The target is the small subunit of 3-isopropylmalate/(R)-2-methylmalate dehydratase from Bacillota.

Target sequence: MEFKGKVYKYGKNVDTDVIIPARCLTTKVESELAKHCMEDIDSEFASTVEDGDIIMGDTNFGCGSSREQAVIAIRGSKVRLVAAKSFARIFYRNCVNNGICPLEIGDDLYDRINHKDVVSFNITTGKCRNHTTGEDLAFEPMTGRVLELLQDGGIIESVRKEMAEKA

Starting minibinder sequence: SEGETEEEQVERLKKLLKKFDEAADESKSLKEFLRKMKEIGKKEAKGDEILILLLKKYLRFEGEKMGVDTEEYMKAVDEIVDSLV

All structures and outcomes described here were predicted by computation, and none was measured.

The first candidate carried L54Y, in the binder's third helix, where the leucine had rested against target I155 and V159. It was predicted to bind worse than its parent, the starting design. The tyrosine kept those partners and reached target I156, but binder I50 lost touch with target V159, and binder L13 with target R160. The larger ring probably crowded its neighbors away from the target.

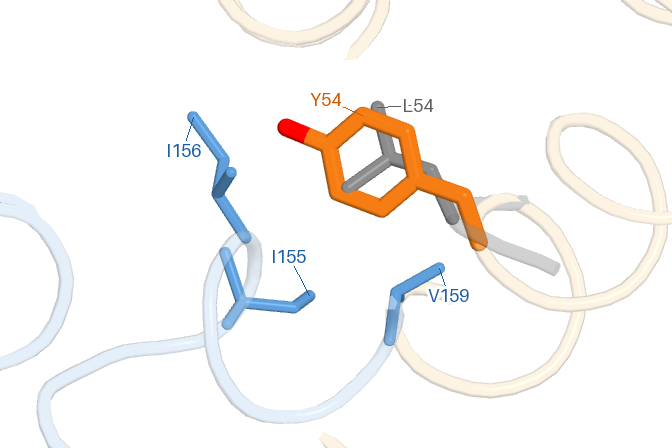
L54Y beside target I155, I156 and V159, with the old side chain in gray, the new one in orange and target residues in blue. Only one of the repeated predictions is pictured each time, with dashes for its possible hydrogen bonds; the discussion ignores those that don't recur across predictions.

E6D and Q9F were made together in the binder's first helix. E6 had formed a salt bridge with target R160, and Q9 had hydrogen-bonded to the same arginine. The ranking was essentially unchanged. The shorter aspartate hardly reached R160, while the phenylalanine lay against it and target I156. Either the polar links mattered little or the new packing made up for them.

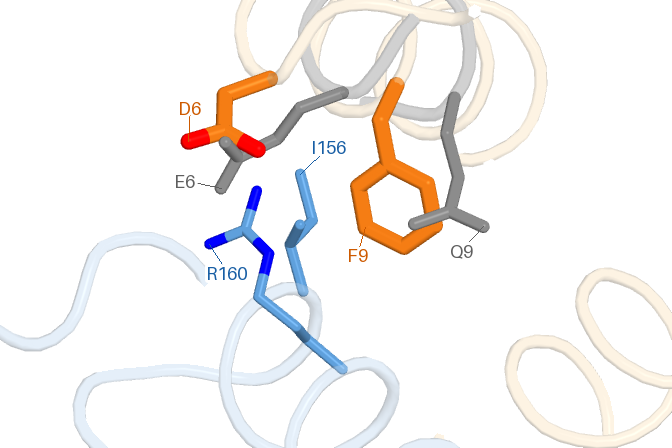
E6D and Q9F with target I156 and R160.

L54D put an acid in place of the binder leucine that touched target I155 and V159. The calculation strongly disfavored it. The aspartate kept V159 but lost I155, and a charge held against these hydrocarbon side chains probably gave up water without finding a partner. Salt bridging gained elsewhere, between binder E62 and target R93, did not rescue the candidate.

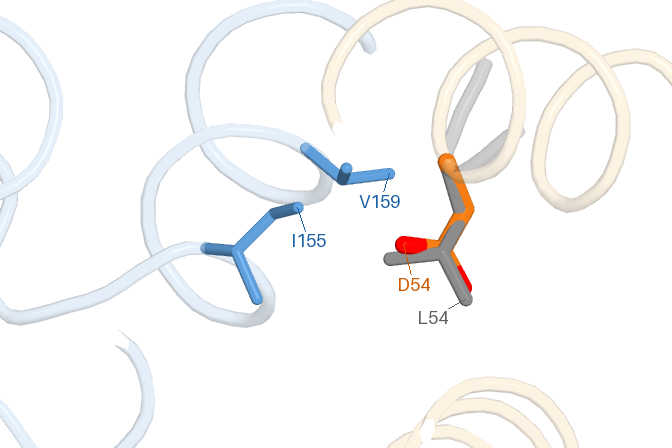
L54D with target I155 and V159.

E6L removed the binder glutamate that lay along target R160 and paired with its charge. This candidate ranked about level with the parent. Leucine still packed against the arginine but could form no salt bridge, which suggested that this charge pair was dispensable.

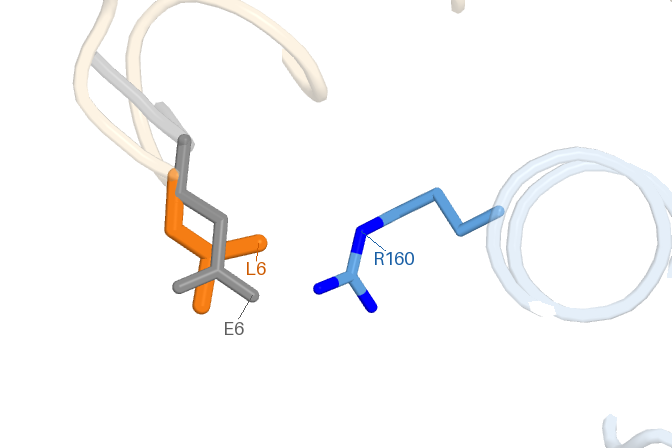
E6L with target R160.

In the binder's first helix, L13Q replaced a leucine in contact with target I156 and R160. Predicted binding scarcely moved. The glutamine retained only I156, and binder E6, Q9 and V10 also lost interactions with R160, while binder Y58 and E62 gained polar links to target R93. Those gains may have offset the losses, or the contacts around R160 may have counted for little.

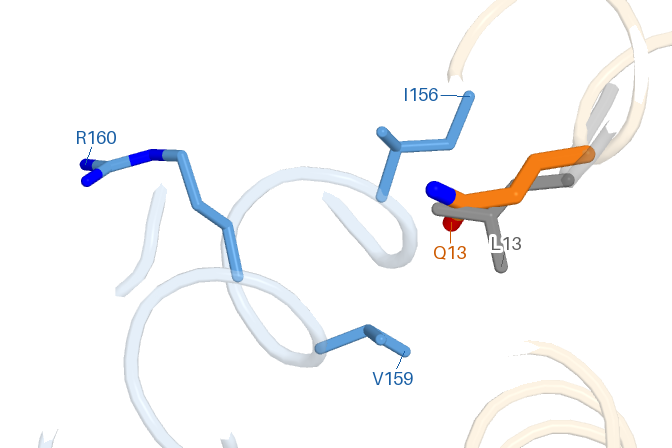
L13Q with target I156, V159 and R160.

E62W changed a glutamate in the binder's third helix that only grazed target R93. The calculation neither favored nor disfavored the edit. The tryptophan found no lasting contact with the target, so its large surface apparently went unused. Binder K65 also lost its hydrogen bond to the backbone of target R89, at no evident cost.

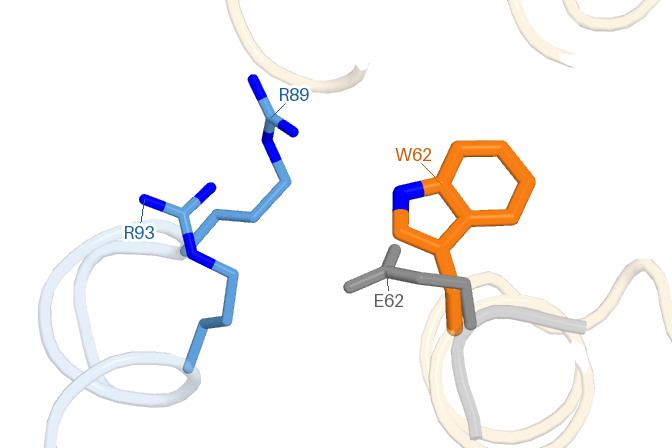
E62W with target R89 and R93.

K65M addressed that binder lysine, which in the parent touched target Y92 as well as bonding to the R89 backbone. The candidate was predicted to bind better and became the new parent. Methionine gave up the hydrogen bond but stayed against Y92, and binder E62 gained a salt bridge with R89. A plausible explanation was that methionine offered the aromatic ring a similar flexible chain without bringing a positive charge near target R89 and R93.

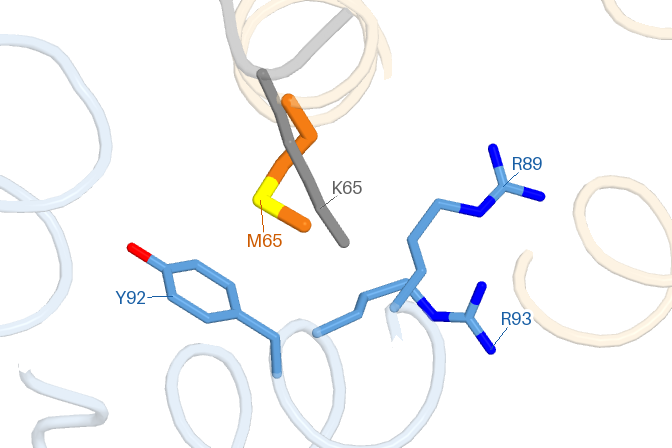
K65M with target R89, Y92 and R93.

The next candidate combined F61L and M65W in the binder's third helix. F61 had packed against target R93, V96, V146 and L149, and M65 against target Y92. The pair ranked worse than the parent. Leucine kept these contacts except R93, tryptophan touched both R89 and Y92, and the salt bridge from binder E62 to R89 disappeared. The bulky indole may have disturbed the arginine, although this candidate could not separate the two edits.

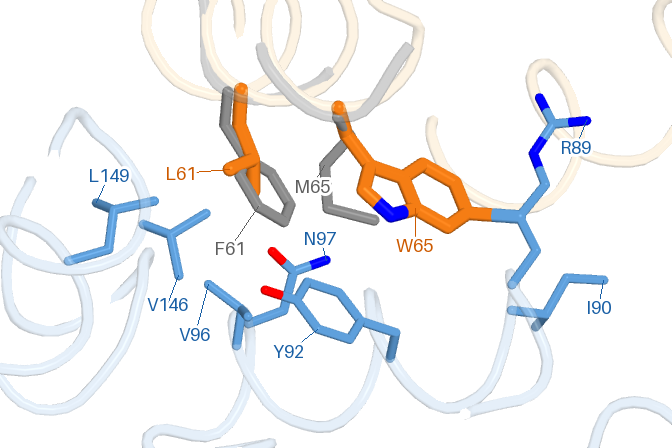
F61L and M65W with target R89, I90, Y92, V96, N97, V146 and L149.

S1P and E49P introduced two prolines into the binder. S1 had no persistent target contact, whereas E49, in the third helix, touched target M163 and formed a salt bridge with target K166. No real change in binding was predicted. P1 remained clear of the target, and P49 only brushed M163. Proline often disrupts helices, but it was probably tolerated here because position 49 lay near the start of one.

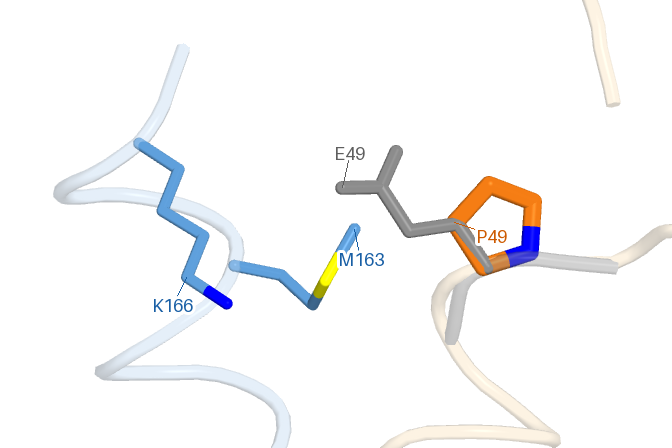
E49P with target M163 and K166.

D21Y, in the binder's first helix, was paired with L54E. D21 had formed a salt bridge with target R93, and L54 had packed on target I155 and V159. This candidate was predicted to bind far worse. The tyrosine lay against R93 and hydrogen-bonded to target N97, while the glutamate lost I155 and came close to the like charge of target E162. The resemblance to L54D made the acid at 54 the likelier cause, though the tyrosine could have contributed.

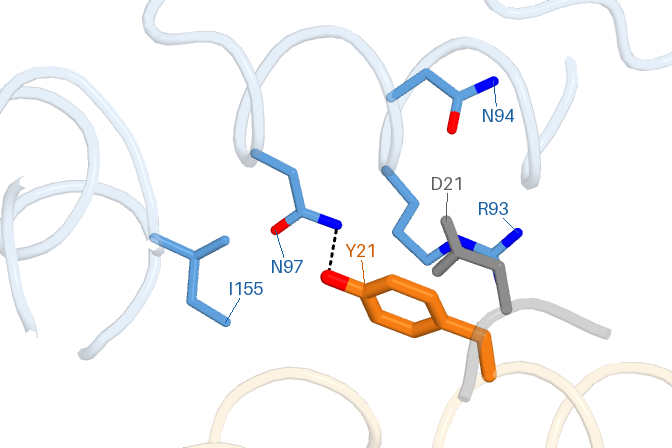
D21Y with target R93, N94, N97 and I155.

Another candidate joined D21N with F61L, replacing the binder aspartate paired with target R93 and the phenylalanine that touched target R93, V96, V146 and L149. The calculation favored it, and both edits were carried forward alongside K65M. Asparagine kept hold of R93 through a hydrogen bond, and leucine sat against V96 and L149. With binder D25 still paired to R93, a neutral partner at 21 may have sufficed, and the smaller leucine may have fitted the nonpolar patch more easily. Neither edit could be credited alone, but the result cast further suspicion on M65W in the earlier pairing with F61L.

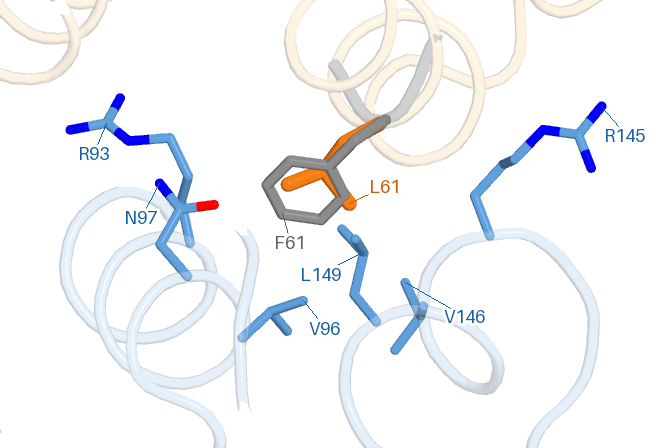
F61L with target R93, V96, N97, R145, V146 and L149.

E49P was then made by itself, again removing the binder glutamate that met target M163 and K166. It ranked much the same as the new parent. The proline made only marginal contact with M163, and the salt bridge to K166 was gone. An exposed charge pair at the rim of an interface competes with water, which could explain its small apparent value.

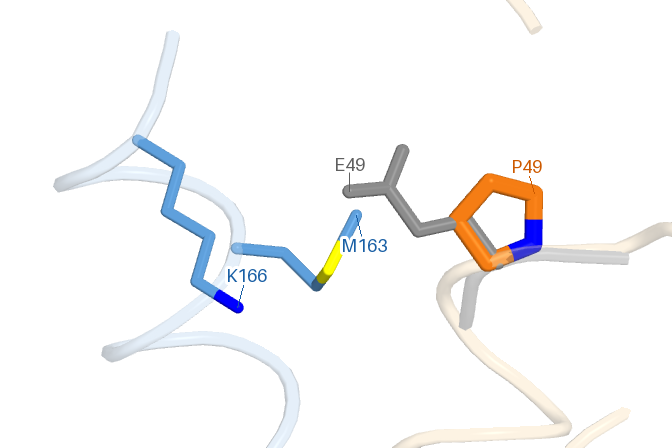
E49P with target M163 and K166.

D25L exchanged an aspartate in the binder's first helix that touched target I90 and formed a salt bridge with target R93. The predicted effect was negligible. Leucine kept the I90 contact without the charge pair, and binder E62 took up packing against R93 as binder N21 lost it. Nonpolar contact with I90 perhaps balanced the missing salt bridge.

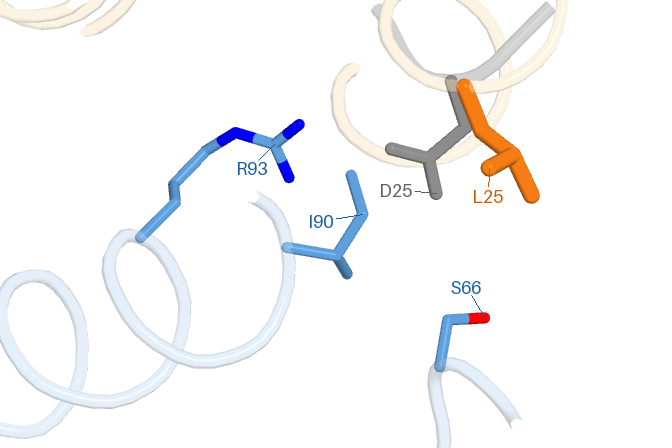
D25L with target S66, I90 and R93.

E49A came with D69L, in a binder loop. E49 had contacted target M163 and K166, while D69 had only skimmed target R145. The calculation showed no clear preference between candidate and parent. Alanine barely reached M163, and the leucine was as distant from R145 as the aspartate had been. Both positions seemed too peripheral for these edits to matter.

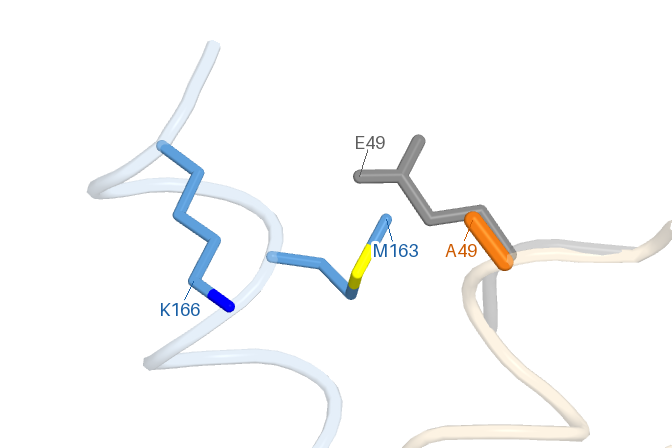
E49A with target M163 and K166.

E62M replaced the binder glutamate that, in this parent, formed a salt bridge with target R89. The candidate ranked better and was kept. Methionine packed against target R93, and binder M65 gained contact with R89, although binder Y58 lost a hydrogen bond to R93. Arginine has a hydrocarbon stem as well as a charged tip, and the flexible methionines probably covered those stems. Tryptophan at 62 had made no such contact in an earlier parent, so shape seemed to matter along with nonpolar character.

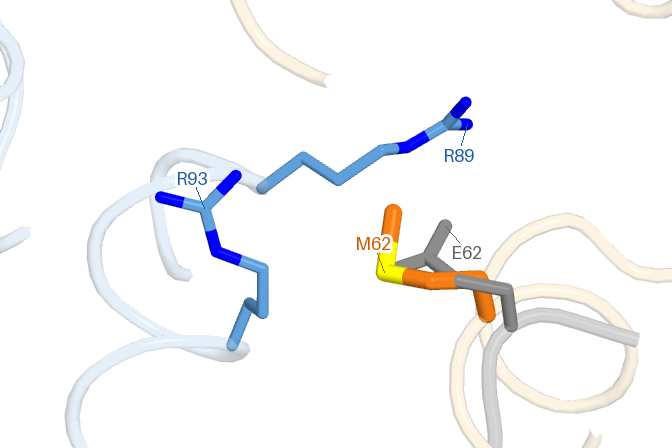
E62M with target R89 and R93.

The best design overall carried D21N, F61L, E62M and K65M. It was predicted to bind far better than the starting design, and its modelled interface was a confident one.

Final sequence: SEGETEEEQVERLKKLLKKFNEAADESKSLKEFLRKMKEIGKKEAKGDEILILLLKKYLRLMGEMMGVDTEEYMKAVDEIVDSLV

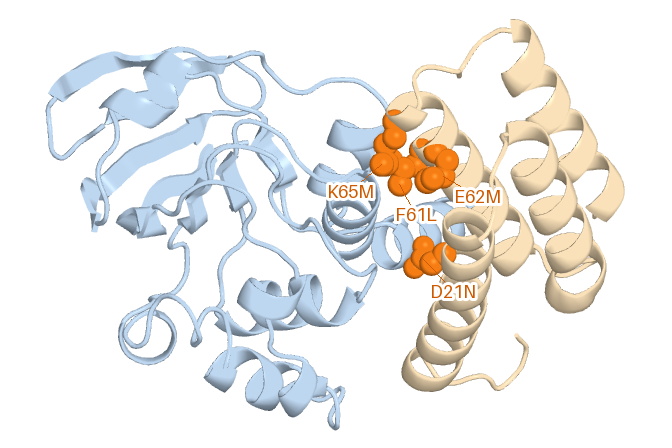
The final complex, with the target in pale blue, the binder in pale orange and the side chains that differ from the start as orange spheres.

For this target, the predictions favored compact nonpolar side chains at the center of the interface. Binder L54, against target I155 and V159, appeared the most sensitive position tested, and the calculation argued against both an acid and a bulky aromatic there. Binder L17, I50, L53 and Y58 surrounded it, while K57 bonded to target S158 and E162, and E64 to the backbone of target R145 and V146. These contacts persisted in the final design, but their residues were never edited.

Around target R89, Y92 and R93, the predictions favored flexible, uncharged methionines at binder positions 62 and 65, even at the price of a salt bridge or hydrogen bond. Tryptophan brought no gain at 62 and was part of a disfavored pair at 65. Leucine at binder 61, facing target V96 and L149, was favored jointly with asparagine at 21, which hydrogen-bonded to target R93. The salt bridges from binder positions 6, 25 and 49 could each be given up with little predicted change, so close nonpolar fit appeared to matter more than charge pairing at the edges.